User: What surface does this 88-residue minibinder cover on its target, a coenzyme Q-binding protein COQ10 START domain-containing protein?

Target: MSTVQESIEVEVPLSTAYNQWTQFEDFPRFMEGVEQVTQVDERHNHWRTKVAGVTREFDTEIVDQLPDHKIAWRTLGGEVRQMGVVTFEPLDEARTQVRLAIDFEPDGVAEKAADAMGLVDRRVKGDLKRFKSFVEERGVAEGGWRGRITPGS

Starting binder: HPPTLLEQAEGYLDRMMALIREIDPDDSEELRHEVFRENERLMEENRELIERSEDSAEIREVRRQNRILYFMAWFILAPLGPPDSSSQ

Predicted starting complex, target first:
């Protein structure tokens, strides 16, 4: 069961899109509000988000990962838990369909707040657009010298 | 007649929802954050009002909705991650 689901077509091969998503420490470069992601071990990441001066920290666990097909994770702790699933499907050798679904565990949802989920949906679509721009720019530039130090490490 | 504390607290929820609907994910970061900060201000004012209110099932529900509306504004700005942190 999914609360928000969005998709976008990216102009990179399947493995390029998948590999980029697995690099969670790069998320601050395209996902607004994400300040830092640190890999704790093979299945756990620590996230720090900062939005409008408010900092939130949380951990995630990878619960399913199938190369070139999907990555699924869940948040650990917190009153409202989230699960995320991203799937990858080749459209052809140079294009990939990326689908992102974000679920909240059902534990009572106030009816007054339910219509705001459409706004969350639009934001997730915006994040996918930023991912698209990020991965397509890197894919195009991979054959050239960049002259930059990679952030985070 | 002047509104009860409960009616005032419910009014804050209406105002917060109106602000949430003004957050356009395609607007500039600064504009979106400005609306969020105003929503946060309303949430804090309402939290203080709720704390002064007589405990009741209705006030407890308003308190819950106050948190939810704040966290919905958060999700619009940062859709991945819990609406509250377990580390404080």
């Amino acid at each position: 069961m999914s609360t928000v689901q969005e998709s976008i077509e990216v102009e990179v091969p399947l493995s390029t899109a998948y590999n980029q998503w697995t690099q969670f420490e790069d998320f601050p470069r395209f996902m607004e509000g994400v300040e830092q992601v640190t890999q704790v071990d093979e299945r756990h990441n620590h996230w720090r988000t900062k939005v409008a001066g408010v900092t939130r920290e949380f951990d995630t666990e990878i619960v399913d990962q199938l190369p070139d097909h999907k990555i699924a994770w869940r948040t650990l702790g917190g009153e409202v838990r989230q699960m995320g699933v991203v799937t990858f499907e080749p459209l052809d050798e140079a294009r990939t369909q990326v689908r992102l679904a974000i679920d909240f565990e059902p534990d009572g949802v106030a009816e007054k707040a339910a219509d705001a989920m459409g706004l969350v949906d639009r934001r997730v679509k915006g994040d996918l657009k930023r991912f698209k721009s990020f991965v397509e720019e890197r894919g195009v530039a991979e054959g050239g010298w960049r002259g930059r130090i990679t952030p985070g490490s | 007649h002047p509104p009860t504390l409960l009616e005032q607290a419910e009014g804050y929820l209406d105002r917060m929802m109106a602000l949430i609907r003004e957050i356009d994910p395609d607007d500039s970061e600064e504009l979106r954050h400005e609306v969020f900060r105003e929503n946060e201000r309303l949430m804090e004012e309402n939290r203080e009002l709720i704390e002064r209110s007589e405990d009741s099932a209705e006030i407890r529900e308003v308190r819950r909705q106050n948190r939810i509306l704040y966290f919905m504004a958060w999700f619009i700005l940062a859709p991945l991650g819990p609406p509250d942190s377990s580390s404080q």

Reply: It covers a helical stretch of the target, where nonpolar A116, M117, L119 and V120 lie among charged K112, D115, R122 and R123, and neighboring strands bearing V51, F58 and F104. All three binder helices make contact, as does the loop after helix 3. The structures and all effects on binding are computed by a predictive model, not measured.

User: What does R32Q do in helix 2?

Reply: It is expected to leave affinity about the same. Binder R32 forms a salt bridge with target E32 but sits near the like charge of R123. Glutamine gives up the bridge and hydrogen-bonds to R123, so loss and gain may cancel. The starting design remains the running best.

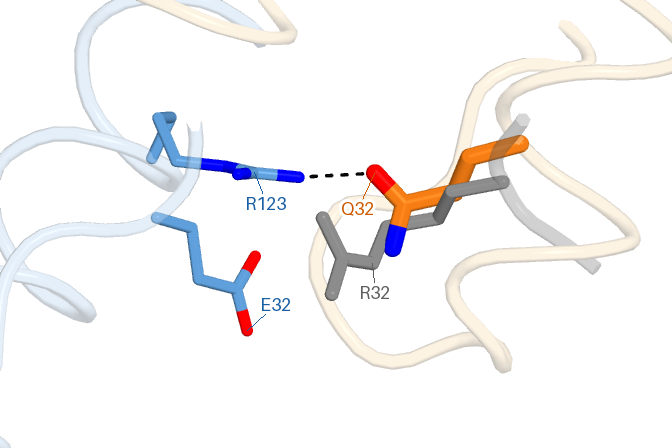
R32Q is shown with the old side chain gray, the new one orange, and target E32 and R123 blue. The close-ups each come from a single predicted structure, whose polar contacts are dashed; the text counts only contacts that most of the models share.

User: And I76D, in helix 3?

Reply: This mutation is expected to reduce affinity sharply. The isoleucine rests against target L119 and V120 while its backbone hydrogen-bonds to R123. With aspartate, the binder has no reliable placement, probably because burying a charge against nonpolar side chains is costly. Isoleucine stays.

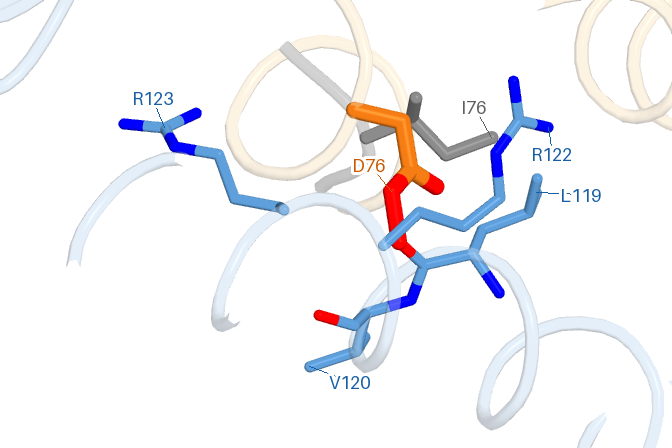
I76D is shown with target L119, V120, R122 and R123.

User: How does Y70A fare in the same helix?

Reply: Predicted affinity hardly moves, so the mutation is not kept. Tyrosine and alanine both only graze target R56. The binder shifts, with its F36 gaining contact with target V51 and V54 and its D24 losing a salt bridge to target R122, among other changes. The ring appears dispensable here.

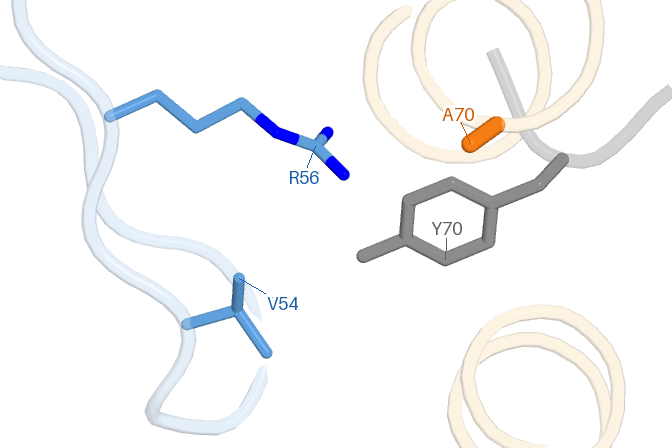
Y70A is shown beside target V54 and R56.

User: What about L77N+A78S+P79G+L80F, where helix 3 runs into the loop?

Reply: This variant is expected to enhance affinity and becomes the running best. Binder N77 keeps the leucine's contact with target V51 and its backbone hydrogen bond to R123. Binder S78, where alanine made little contact, meets target G33 and adds a backbone bond to R123. Binder G79 gives up the proline's packing against target R123 and V124 and its backbone bond to Q82.

At binder position 80, leucine touches target M31, W73 and I102, whereas phenylalanine lies among F27, M31, W47 and F58. A ring plausibly suits that aromatic pocket, and glycine may help it settle, but no single mutation can be credited.

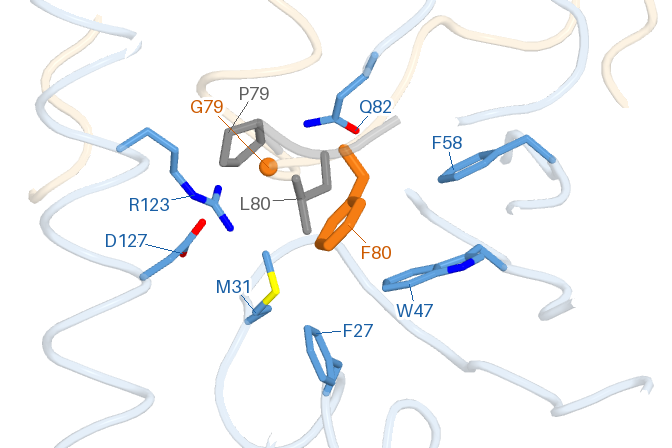
L80F and P79G are shown with target F27, M31, W47, F58, Q82 and R123.

User: What follows from I23M, in the loop after helix 1?

Reply: A large drop in affinity is expected, and the mutation is discarded. The isoleucine only brushes target L119, yet methionine leaves the binder's placement uncertain. The contacts do not explain this result.

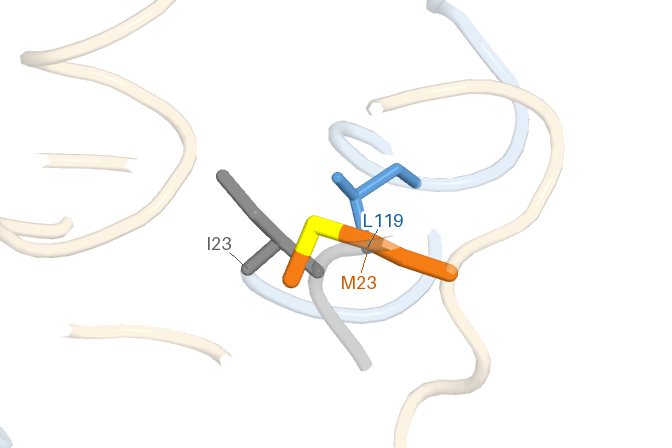
I23M is shown next to target L119.

User: How does N77S compare with the running best?

Reply: Expected affinity is essentially unchanged. Serine loses the asparagine's backbone bond to target R123 and most of its contact with V51. Meanwhile, binder P82 meets target F58 and binder P83 gains a backbone bond to target R56, which may compensate. Asparagine is retained.

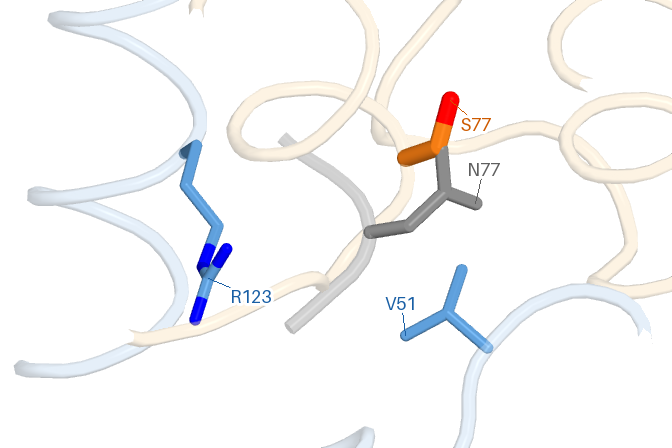
N77S is shown with target V51 and R123.

User: And F36R, in helix 2?

Reply: It is expected to reduce affinity greatly. The phenylalanine covers target V51 and A52, and with arginine no dependable complex emerges. That small nonpolar patch probably offers little to a long, charged side chain, so phenylalanine stays.

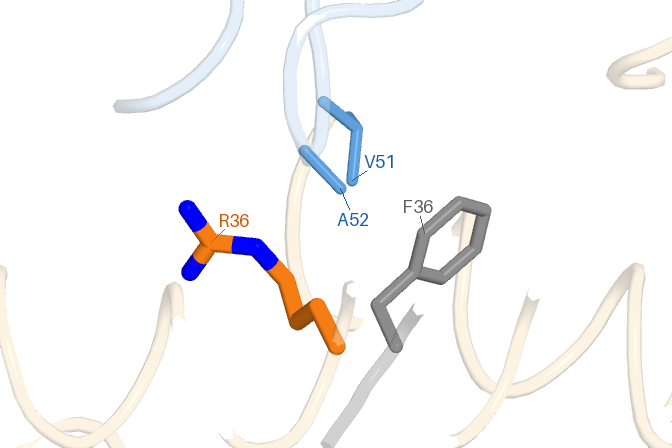
F36R is shown beside target V51 and A52.

User: What does R64G do in helix 3?

Reply: The prediction is reduced affinity, so arginine is kept. In the running best, it lies against target P106 and hydrogen-bonds to the backbone of D107 and G108. Glycine has no side chain to reach them and may also loosen the helix. Binder D24 loses its salt bridge to target R122 as well.

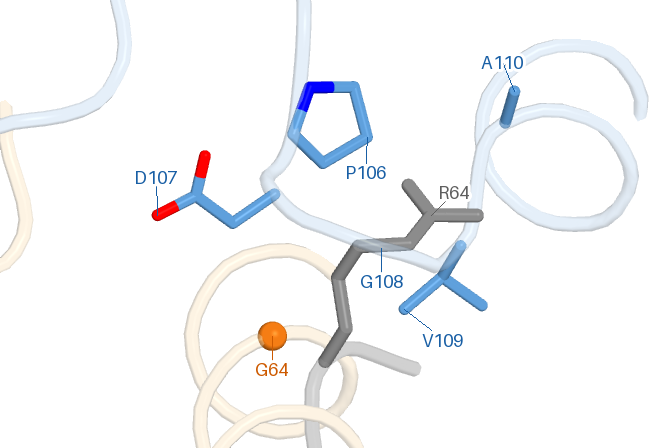
R64G is shown with target P106, D107, G108, V109 and A110.

User: How about R64V+G79D+P82L+P83Q, spanning helix 3 and its following loop?

Reply: Affinity is expected to fall steeply, and the variant is set aside without a trustworthy pose. Valine cannot make the side-chain hydrogen bonds of binder R64. In the running best, binder P83 leans on target R56, while binder G79 and P82 make only glancing contact. Replacing glycine and both prolines may reshape the loop, though the causes cannot be separated.

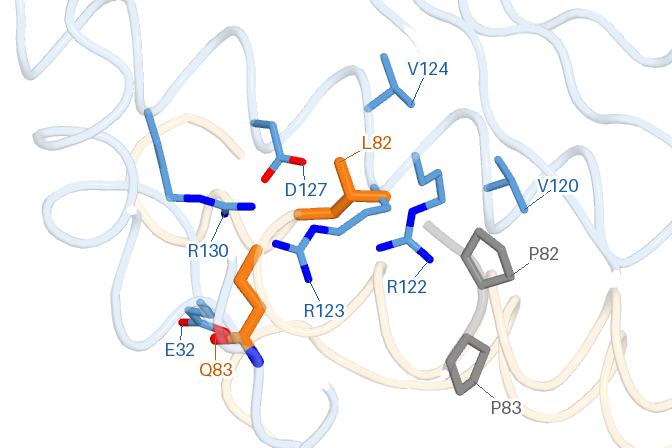
P83Q and P82L are laid onto the earlier design's pose, with target E32, R122, R123 and D127.

User: What happens with I76E?

Reply: It is expected to reduce affinity severely and is not adopted. Where isoleucine fits against target L119 and V120, glutamate yields no convincing arrangement. Its extra length over aspartate does not help, which suggests that this patch disfavors negative charge.

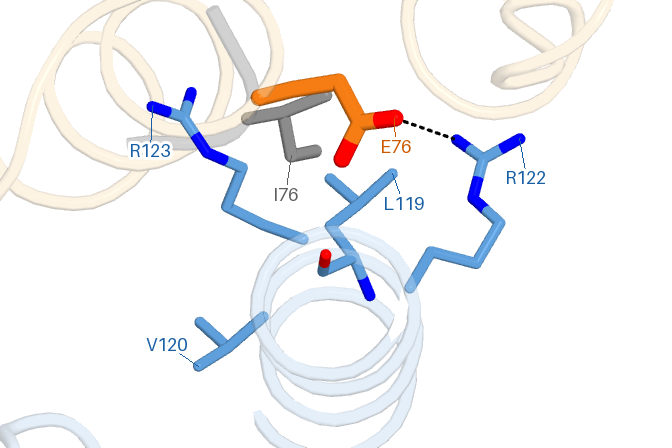
I76E is shown with target L119, V120, R122 and R123.

User: And L13K+R21K+I76V+G79S, which also involves helix 1?

Reply: Lower affinity is expected, so the running best stands. Binder R21 forms a salt bridge with target D115 and binder I76 meets target L119 and V120, while binder L13 and G79 hardly reach the target. The variant's pose is uncertain. Lysine might alter the bridge and valine might underfill the patch, but neither is tested alone.

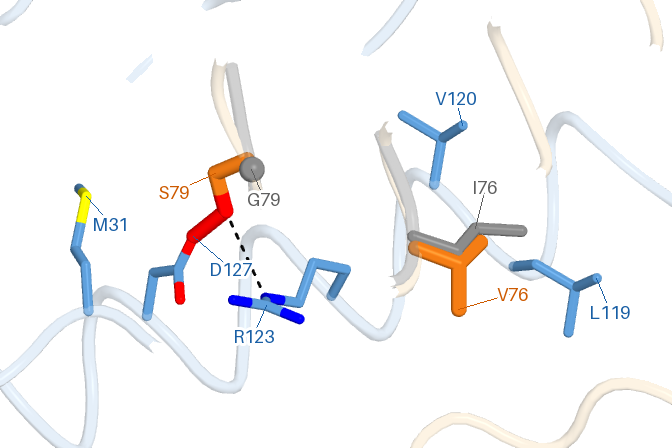
G79S and I76V are shown with target M31, L119, V120, R123 and D127.

User: What comes of S78E, at the end of helix 3?

Reply: This mutation is expected to reduce affinity. Serine sits against target G33 with its backbone bonded to R123, whereas the glutamate variant cannot be placed with confidence. The site may be too tight, or nearby target E32 may repel the acid. Serine stays.

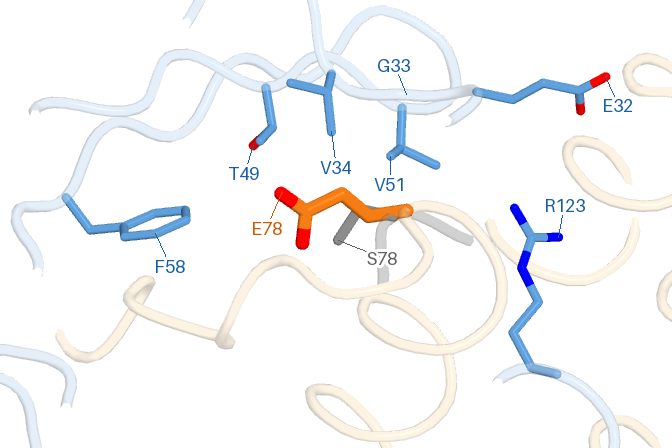
S78E is shown among target E32, G33, T49, V51 and R123.

User: How do the loop mutations P25W+G79K+F80T+Q88L fare?

Reply: Together they are expected to reduce affinity substantially, and none is kept. Binder P25 rests on target R122 and binder F80 occupies the aromatic pocket, while binder G79 and Q88 barely engage. The variant has no clear docking position. Replacing the pocket's ring with small, polar threonine is a plausible cause, though the other mutations could contribute.

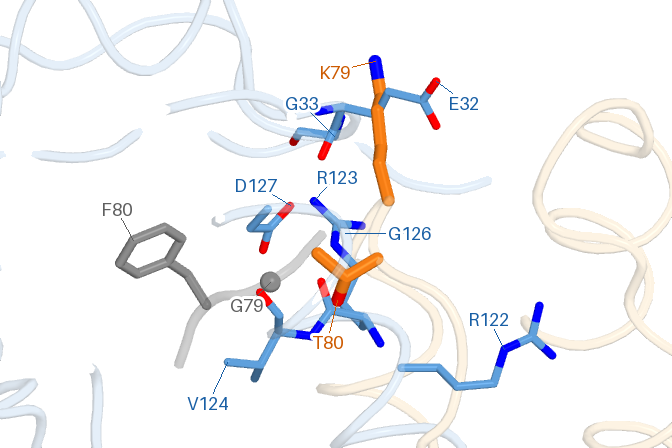
F80T and G79K are laid onto the earlier design's pose, with target E32, G33, R123 and D127.

User: What about E10T+D24Y+R67A+I76F?

Reply: Predicted affinity is far lower, leaving the running best unchanged. Binder E10, in helix 1, only skims target K112, but binder D24 and R67 form salt bridges with target R122 and E79, respectively. Their replacements cannot, and phenylalanine may be too bulky against target L119 and V120. With combined mutations and no credible pose, the cause stays open.

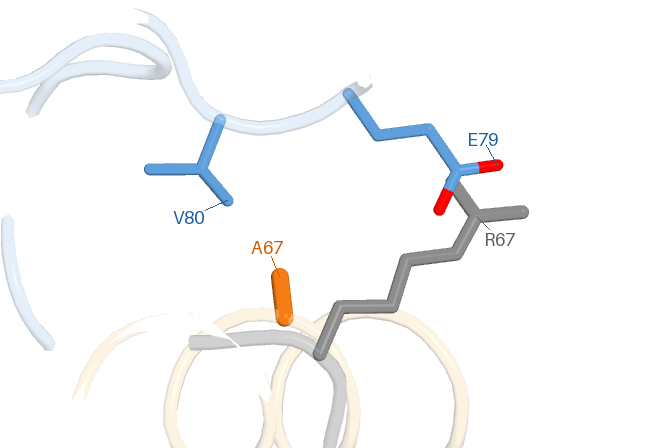
R67A is laid onto the earlier design's pose, beside target E79 and V80.

User: What does F75V do in helix 3?

Reply: It is expected to enhance affinity greatly, giving a new running best. Phenylalanine touches target Q82, I102, F104, V120, R123 and V124, while valine keeps only F104 and V120. Elsewhere, binder I68 gains contact with target V109 and K112, while binder D14 and M17 lose target K112 and binder R64 loses its bond to target D107. The smaller side chain may let helix 3 seat more comfortably, though the contacts alone do not explain so large a gain.

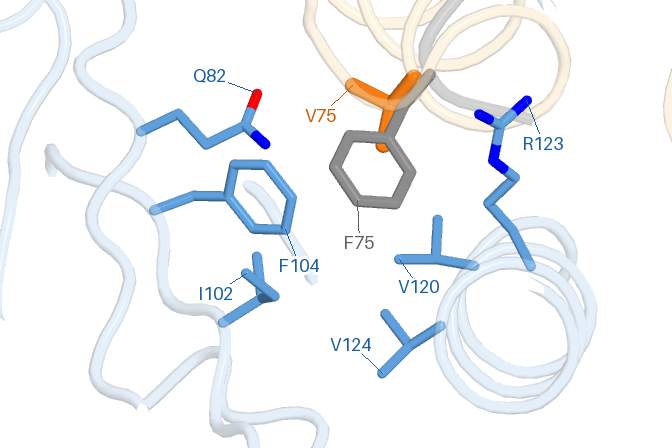
F75V is shown with target Q82, I102, F104, V120, R123 and V124.

User: And M72I, a turn earlier in that helix?

Reply: Enhanced affinity is expected, and the mutation is carried forward. Methionine lies against target F104, A116 and M117, and isoleucine keeps F104 and M117 while trading A116 for A113. Binder F71 also gains contact with target R81 and Q82. A branched, less flexible side chain may fit this nonpolar surface more snugly.

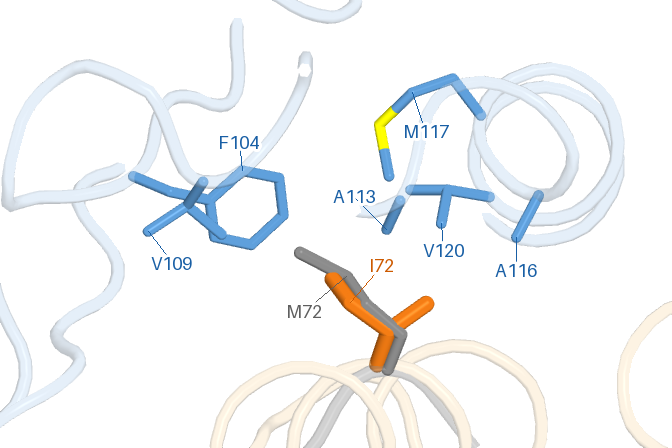
M72I is shown with target F104, A113, A116 and M117.

User: Which design is best overall?

Reply: It carries M72I+F75V+L77N+A78S+P79G+L80F. Its interface is confidently modelled, and its predicted affinity is far above that of the start.

Final binder: HPPTLLEQAEGYLDRMMALIREIDPDDSEELRHEVFRENERLMEENRELIERSEDSAEIREVRRQNRILYFIAWVINSGFGPPDSSSQ

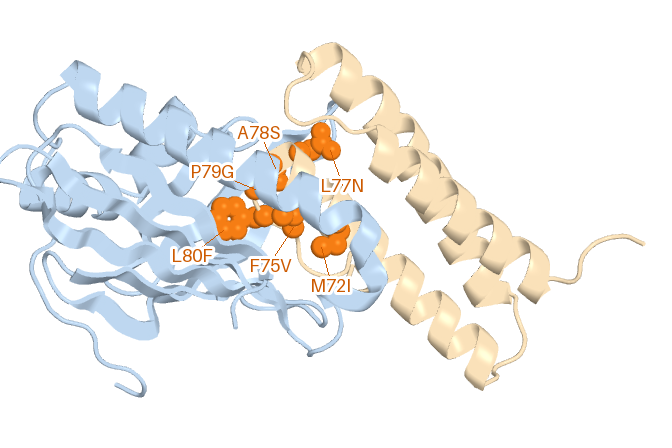
The final complex is shown with the target pale blue, the binder pale orange, and side chains that differ from the start as orange spheres.

User: What does this target want from a binder?

Reply: The predictions favor a nonpolar interface carried by helix 3 and its following loop. Branched aliphatic side chains at binder positions 72, 75 and 76 suit the surface formed by target F104, M117, L119 and V120. Phenylalanine is favored at binder position 36, against target V51. Binder S78, G79 and F80 are favored as part of a group with N77, placing small residues before a ring that reaches target M31, W47 and F58.

Around this core, the best design keeps salt bridges from binder R21 to target D115, binder D24 and D26 to target R122, and binder R67 to target E79, though none is tested alone. Binder positions 32, 70 and 77 tolerate the substitutions tried.

On the binder, the predictions disfavor acids at 76 and 78, arginine at 36, glycine at 64 and methionine at 23. Extra bulk also calls for caution: at 75, valine touches less of the target than phenylalanine yet is expected to bind much more tightly.